# Nanobody variants against Arabidopsis SSL2

The surface covered by this nanobody on STRICTOSIDINE SYNTHASE-LIKE 2 (SSL2) of Arabidopsis thaliana consisted mostly of loops. One carried neighbouring phenylalanines, while the others, together with nearby strands, offered lysines, arginines and uncharged polar groups.

Target sequence: EGPKHGGESMLTVQIPDFRLIPTTGALGPESFVFDFFGDGPYTGLSDGRIVKWLANESRWIDFAVTTSAREGCEGPHEHQRTEHVCGRPLGLAFDKSTGDLYIADAYMGLLKVGPTGGVATQVLPRELNEALRFTNSLDINPRTGVVYFTDSSSVYQRRNYIGAMMSGDKTGRLMKYDNTKQVTTLLSNLAFVNGVALSQNGDYLLVVETAMCRILRYWLNETSVKSQSHDNYEIFAEGLPGFPDNIKRSPRGGFWVGLNTKHSKLTKFAMSNAWLGRAALGLPVDWMKVHSVWARYNGNGMAVRLSEDSGVILEVFEGKNENKWISISEVEEKDGTLWVGSVNTPFAGMYKI

Starting nanobody sequence: EVQLVESGGGLVQPGGSLRLSCAASGFTFDDYAMNWVRQAPGKGLEWVSEISGSGGDTTYPDSVKGRFTISRDNAKNTLYLQMNSLRPEDTAVYYCAKESTGDTFNGFMDVRGQGTLVTVSS

In silico complex, binder last:
């Protein structure tokens, strides 16, 4: 191991020129997953479809839908207004042993679909699945098949996410589902819990709290000597330069985190004073539309790669073309290529390192 | 150039045993987790087992757990699969696969060889 330290900047903001890959007929390729044979990526879209990239043909094909009722879901319209009917797949993960794709759909709960696609079906019993108000992200242990997933709020659905951000809501939960067919709550009282990622060895989870601009580490076994929390978790990273969304392990080590909105003195002030957010929510104002306009003006999508050991930032990149990258929801790294998602763009980004 | 050559397949009666081998070359064998994957006639690929680079950790799906044993000999760059209590549904072409990113928990399976046919006939 050579001594290549000193003099060099350890943190350089990169401004990649992403290749843009259109998502025909829909918006928001928000997250990406490859199957365990390296095919894909797969991504969920604003109309409730999950599509698969065919690399040898340079096109997307329809793979799955999260609801069987498709009338009025596809084609040109304001997809934000139909998500609660058509579904909005946000998180995707494959089960290695079956080839099944598991789906965290914001409105339809925890779903799965076989390796040939089709209409996804509920994983949890109806009562448990209906209790999920804002199913956001998941990861699966490839050795055990245990599914870890997040419910961002038990009060605010995705269509009201501004409430989850502004109200001081702490009803988010990190949960697991295993072969006992029971849902176990691992952490509660989370503020807009979002992405979840399993560690390389399966001994901990990283869990994003978007509204707190921080990432927690939850230890999955009691023999972990680094746990300092009575609730079996610790702060992994905080003070991030934006509001974190999804988190994915990098094959080069560490974790990529997408950042939706840059942190500012105004946003810090607002988030530190929940009473202002609650008062603002009481006004007859369409805060989703206000945020949409604001994001177009101020969006510079960012992503960071965090050290696995310390949670310090190793890499930062952002788009300088504000009209292309209002936000970055996820970075999925595979074979020296970054696949980059956003909740609201009609394209995915691709960049070769 | 990475090469994986499977051998040891054949015809066997239900309840029988076979031992498959995979000769590896073109990469540093012990730096990579290795997998067995199978493909039944008319079906897609199915993961069968994984072993870490050191050989210390092994995993199996429920369909083969207790019947199949993966092992490796890093001195010989060879991967093995001991298959016991074989059933007709184990009939498939078996491939070995190198993990794409090294000795990682959830890397991709890189299938390259021609495979070896196992037929379990009742």
């Amino acid at each position: 191991e050579g001594p290549k330290h000193g003099g060099e900047s350890m943190l350089t903001v990169q401004i990649p020129d992403f290749r843009l890959i259109p998502t025909t007929g829909a918006l928001g390729p928000e997250s990406f997953v490859f199957d365990f044979f390296g095919d894909g990526p797969y991504t969920g879209l604003s109309d409730g479809r999950i599509v698969k990239w065919l690399a040898n043909e340079s096109r997307w094909i329809d793979f799955a839908v999260t609801t069987s009722a498709r009338e009025g879901c596809e084609g040109p319209h304001e997809h934000q207004r139909t998500e609660h009917v058509c579904g909005r797949p946000l998180g995707l993960a494959f089960d290695k042993s079956t080839g099944d794709l598991y789906i965290a759909d914001a409105y339809m709960g925890l779903l799965k679909v076989g390796p040939t696609g089709g209409v996804a079906t509920q994983v949890l019993p109806r009562e448990l699945n209906e209790a999920l108000r804002f199913t956001n992200s998941l990861d699966i242990n490839p050795r055990t098949g245990v599914v870890y997933f997040t419910d961002s709020s038990s009060v605010y659905q995705r269509r009201n996410y501004i409430g989850a951000m502004m109200s001081g809501d702490k009803t988010g939960r990190l949960m697991k589902y295993d072969n006992t067919k029971q849902v176990t709550t691992l952490l509660s009282n989370l503020a807009f819990v979002n992405g979840v990622a399993l560690s390389q060895n399966g001994d901990y989870l990283l869990v994003v709290e978007t509204a707190m601009c921080r990432i927690l580490r939850y230890w999955l076994n009691e023999t972990s000597v680094k746990s300092q929390s009575h609730d079996n978790y610790e702060i992994f990273a905080e003070g991030l330069p934006g509001f974190p969304d999804n988190i994915k392990r990098s094959p080069r080590g560490g974790f990529w985190v997408g950042l939706n909105t840059k942190h500012s003195k105004l946003t810090k002030f607002a988030m530190s004073n929940a009473w202002l957010g609650r008062a603002a929510l009481g006004l007859p104002v369409d805060w989703m539309k206000v945020h949409s306009v604001w994001a177009r003006y101020n969006g510079n999508g960012m992503a960071v790669r965090l050290s696995e050991d310390s949670g310090v930032i190793l890499e930062v990149f952002e788009g300088k073309n504000e009209n292309k990258w209002i936000s970055i929801s996820e970075v999925e790294e595979k074979d020296g290529t970054l696949w980059v998602g956003s909740v609201n763009t009609p394209f995915a980004g691709m960049y070769k390192i | 150039e990475v090469q994986l050559v499977e051998s040891g397949g054949g015809l066997v009666q239900p309840g029988g045993s076979l031992r498959l081998s995979c000769a590896a070359s073109g990469f540093t064998f012990d730096d990579y987790a290795m997998n067995w994957v199978r493909q039944a006639p008319g079906k897609g690929l199915e993961w069968v087992s994984e072993i870490s680079g050191s050989g210390g950790d092994t995993t199996y799906p429920d369909s083969v757990k207790g019947r199949f044993t993966i092992s490796r000999d890093n001195a010989k760059n060879t991967l093995y699969l001991q298959m016991n209590s074989l059933r007709p549904e184990d009939t498939a072409v078996y491939y070995c696969a190198k993990e794409s990113t090294g000795d990682t928990f959830n890397g991709f399976m890189d299938v390259r060889g021609q495979g070896t046919l196992v037929t379990v006939s009742s």

Every structure and binding outcome described here was computed, not measured. Residues are numbered sequentially along each chain, without an antibody numbering scheme.

In the starting model, the binder's framework residues V37 and L45 rested against target F37, and binder N35 and E50 engaged target K96. The third binding loop, CDR3, reached from target F36 across to R143 and Q200. Each round tested a mutation against the baseline, the best design up to that point.

Round 1. T101W, in CDR3, probably lowered predicted affinity and was not kept. The threonine had only grazed target P251, whereas tryptophan lay against both P251 and R249. Elsewhere, binder D57, T104 and N106 gained contacts while T59 and P61 lost theirs, a mixed exchange that did not clearly explain the result.

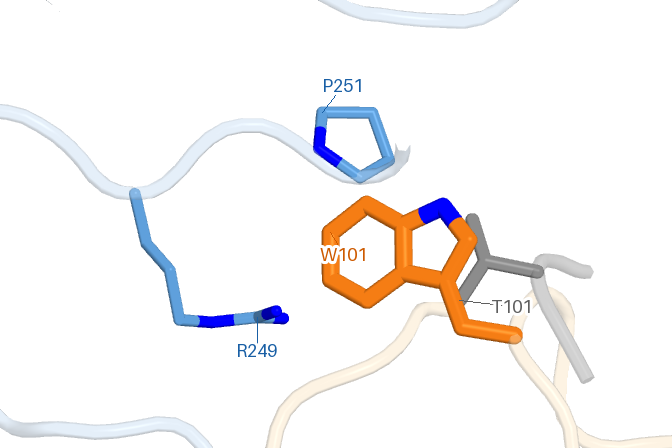
T101W beside target R249 and P251, with the old side chain in gray, the new one in orange and target residues in blue. Only one of the repeated predictions is pictured each time, with dashes for its possible hydrogen bonds; the text goes by what most predictions agree on, which may be fewer bonds.

Round 2. With N106E, also in CDR3, predicted binding was reduced, and the start remained the baseline. Asparagine had made only marginal contact with target P142 and R249. Glutamate formed a salt bridge with R249 and a hydrogen bond to the backbone of target Q200, but binder T59 and P61 lost their contacts. The new bonds may not have repaid the cost of stripping water from a charged group.

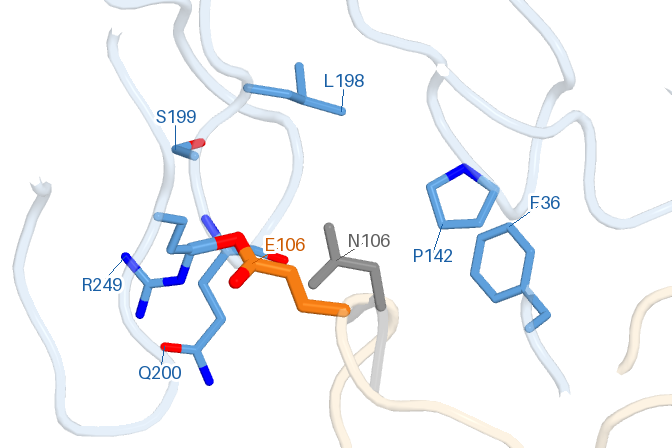
N106E with target F36, P142, L198, S199, Q200 and R249.

Round 3. The CDR3 mutation F105K underperformed severely in silico and was discarded. The phenylalanine had nestled between the target loops carrying P142 and R143 on one side and Q200 to G202 on the other. With lysine, the binder could not be placed reliably. A flexible cation was plausibly a poor substitute for a flat ring, especially beside an arginine.

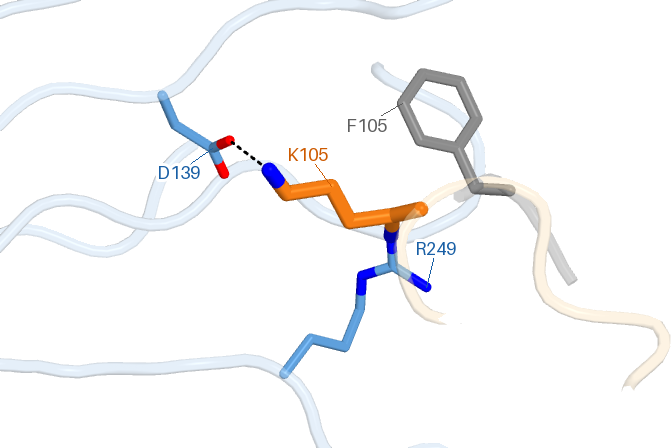
F105K, with the old binder laid onto the new pose and target D139 and R249 drawn.

Round 4. F105Q was predicted to bind far more weakly, so phenylalanine stayed. Again no dependable binding arrangement emerged. Because glutamine is neutral, charge repulsion could not account for both results at this position, and the loss of aromatic packing was the likelier common cause.

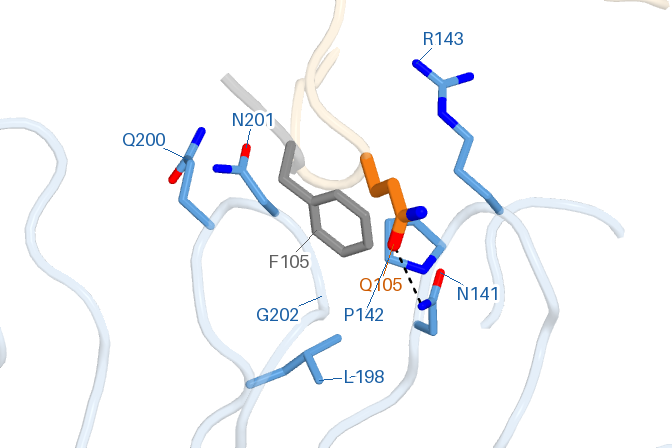
F105Q among target N141 to R143, L198 and Q200 to G202.

Round 5. T104N, in CDR3, left predicted binding essentially unchanged and was not adopted. Threonine had lacked a consistent partner, while asparagine leaned on target Q200. Binder W47 also reached target F36, but binder F105 and M109 parted from target L198 and K96, respectively. The gains and losses may have cancelled.

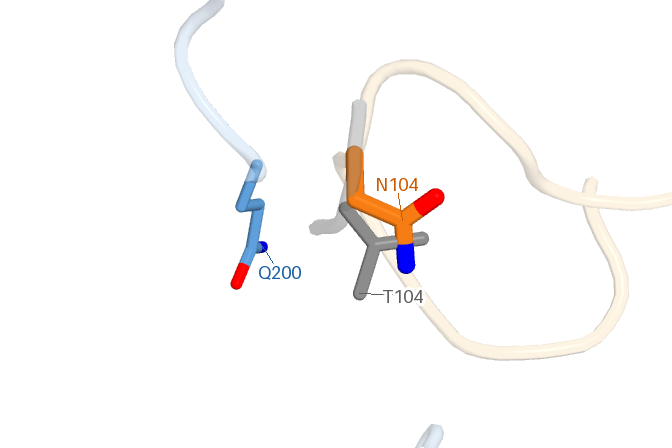
T104N next to target Q200.

Round 6. N106Q outperformed the starting design in silico and became the baseline. Where asparagine had scarcely reached target P142 and R249, glutamine settled against both and hydrogen-bonded to R249 and the backbone of target S199 and Q200. Glutamate had offered similar reach in round 2, so length alone seemed insufficient. The advantage probably lay in a neutral amide, which can donate hydrogen bonds as well as accept them.

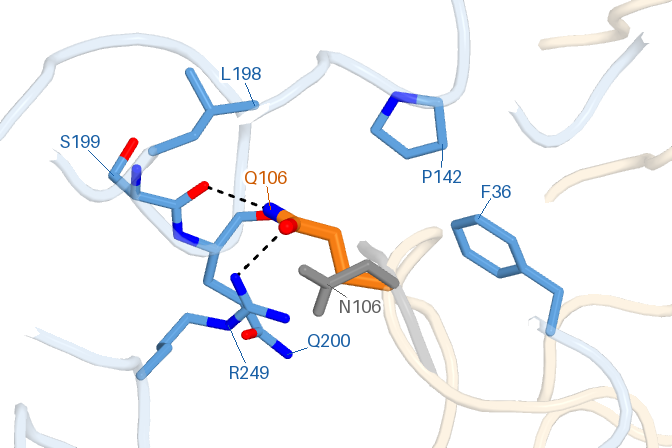
N106Q with target F36, P142, L198, S199, Q200 and R249.

Round 7. Predicted affinity was much lower with G107V, in CDR3, and the glycine was retained. It had merely brushed target F36, yet the valine variant yielded no trustworthy complex. Glycine fits tight spaces and permits backbone angles that a branched residue resists, so valine may have crowded the interface or distorted the loop.

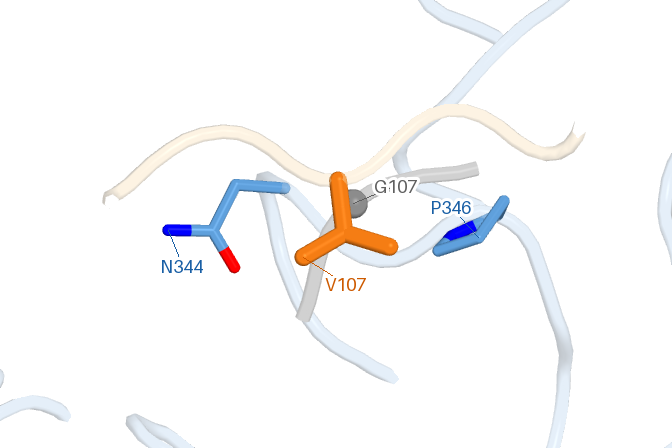
G107V, with the old binder laid onto the new pose and target N344 and P346 drawn.

Round 8. F108W, in CDR3, performed about as well as the baseline in silico and was not carried forward. Phenylalanine had contacted target F36, F37, G38 and K334. The larger ring traded F37 for target D335, while binder Q106 lost a hydrogen bond to target R249. Extra bulk apparently brought no net benefit.

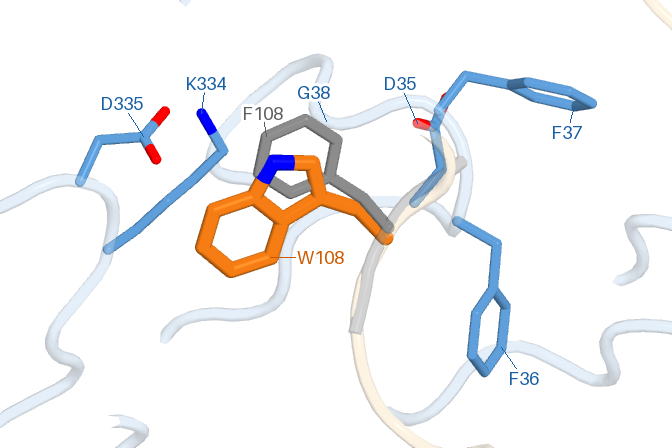
F108W beside target D35 to G38, K334 and D335.

Round 9. F108H made no appreciable difference to predicted affinity, and the baseline stood. Histidine kept the contacts with target F36 to G38 but gave up K334, and the hydrogen bonds of binder Q106 were rearranged. Together with round 8, this suggested that the site tolerated aromatic rings of various sizes.

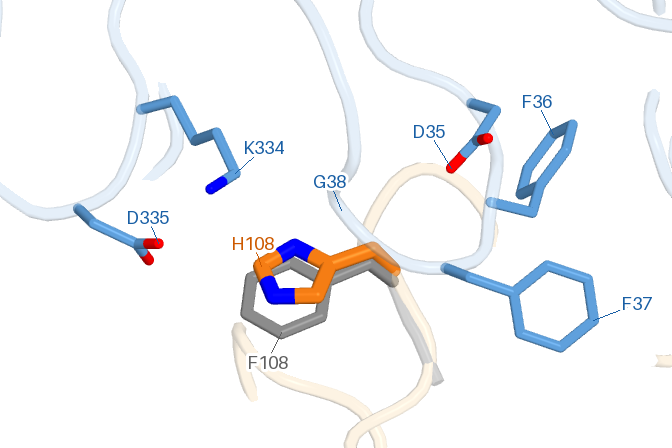
F108H beside target D35 to G38, K334 and D335.

Round 10. E50K, in CDR2, sharply reduced predicted binding and was dropped. Glutamate had formed a salt bridge with target K96, and the lysine variant had no reliable placement on the target. Reversing the charge presumably turned an attraction into a repulsion.

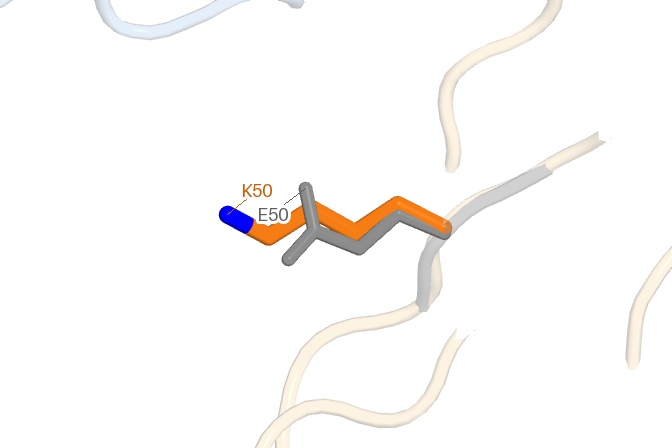
E50K, with the old binder laid onto the new pose and no target residue close enough to draw.

Round 11. F108Y was predicted to bind more tightly and joined N106Q in the baseline. Tyrosine preserved the ring's contacts with target F36, F37, G38 and K334, and added packing and a hydrogen bond to target D335. Tryptophan had also touched D335 without benefit, so the gain may have come from adding a polar bond while leaving the existing fit intact.

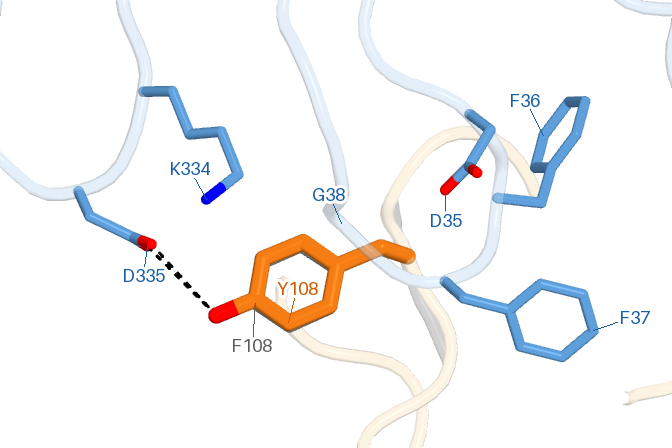
F108Y beside target D35 to G38, K334 and D335.

Round 12. Predicted affinity was higher with E50D, which was carried forward alongside N106Q and F108Y. Glutamate had paired with target K96 alone, whereas aspartate formed salt bridges with both K96 and R143. Binder D57 also paired with R143, although binder M109 lost contact with K96. The shorter acid seemed to sit better between the target's positive side chains.

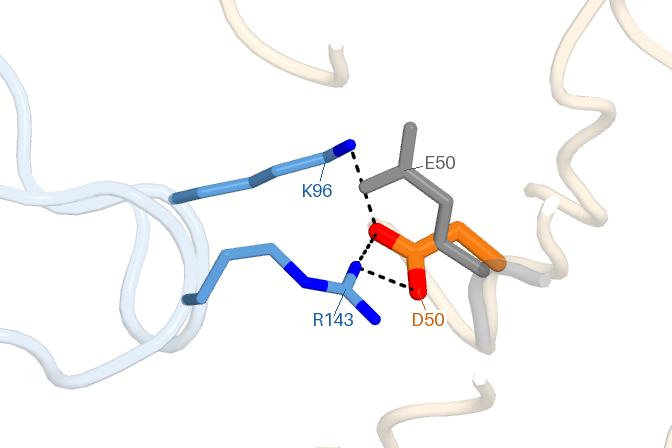
E50D with target K96 and R143.

Round 13. M109L, in CDR3, underperformed the baseline in silico, so methionine stayed. Both residues lay against target F36 and F37 and made a main-chain hydrogen bond with F36. The variant even gained contacts elsewhere, including a salt bridge from binder E99 to target K96. The contacts therefore did not explain the decline.

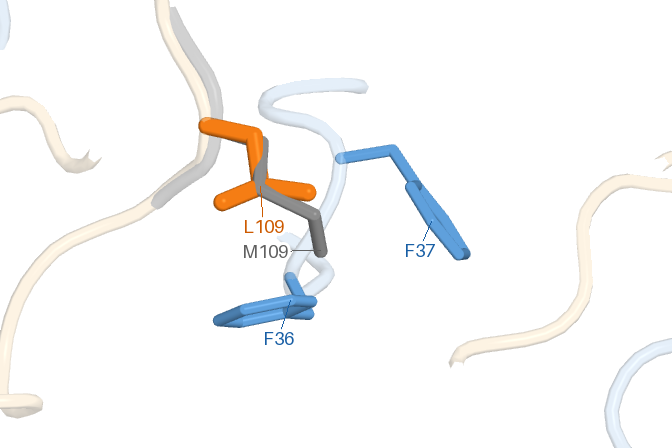
M109L next to target F36 and F37.

Round 14. Predicted binding was about the same after T59S, in CDR2, and the baseline was kept. Serine preserved threonine's hydrogen bond to target R143 but lost the packing against it, while binder E99, T104 and Q106 gained contacts. The threonine methyl group appeared to be dispensable.

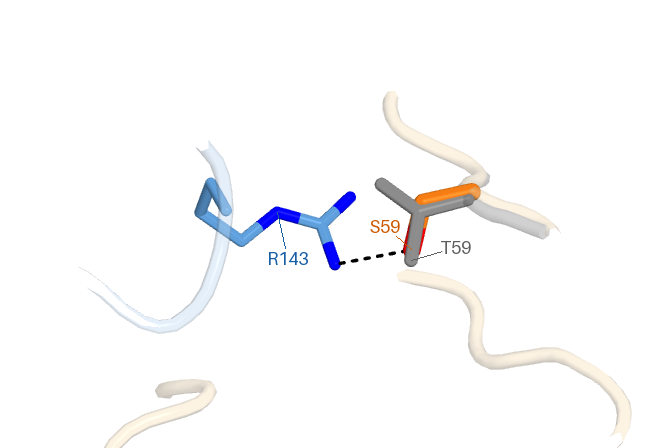
T59S next to target R143.

The best design overall was N106Q/F108Y/E50D, which far outperformed the start in silico and had a confidently predicted interface.

Final nanobody sequence: EVQLVESGGGLVQPGGSLRLSCAASGFTFDDYAMNWVRQAPGKGLEWVSDISGSGGDTTYPDSVKGRFTISRDNAKNTLYLQMNSLRPEDTAVYYCAKESTGDTFQGYMDVRGQGTLVTVSS

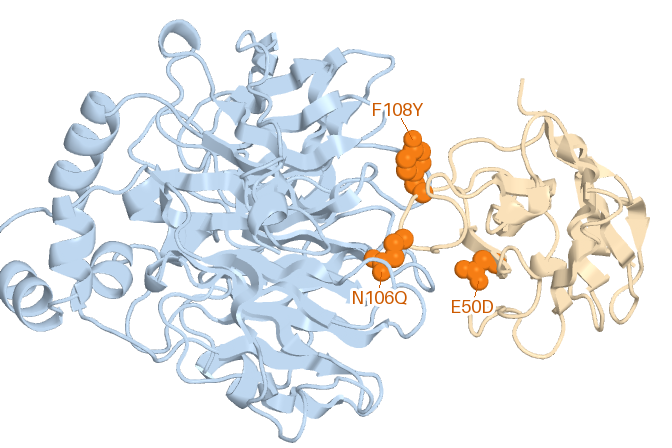
The whole final complex, with the target in pale blue, the binder in pale orange and side chains that differ from the start as orange spheres.

For this surface of SSL2, the predictions favored hydrophobic cover over target F36 and F37, supplied by binder V37, L45, Y108 and M109. Methionine was preferred to leucine at 109. Tyrosine was the best ring tried at 108, although its hydrogen bond to target D335 did not recur in the final model and remained a tentative explanation.

Opposite target K96 and R143, the predictions favored acidic side chains, particularly aspartate at binder position 50, accompanied by D57 and a hydroxyl at 59. Beside target R249 and the backbone of S199 and Q200, they favored the long, neutral amide of glutamine at binder position 106. They also favored keeping binder G107 and the aromatic F105, even though that ring's packing was confined to target R143 in the final model.

The mutations to avoid, judging by the largest predicted losses, were a positive charge at binder position 50, a polar or charged replacement at 105 and a branched side chain at 107. Added contacts alone were a poor guide, since several variants gained them with no improvement in predicted binding.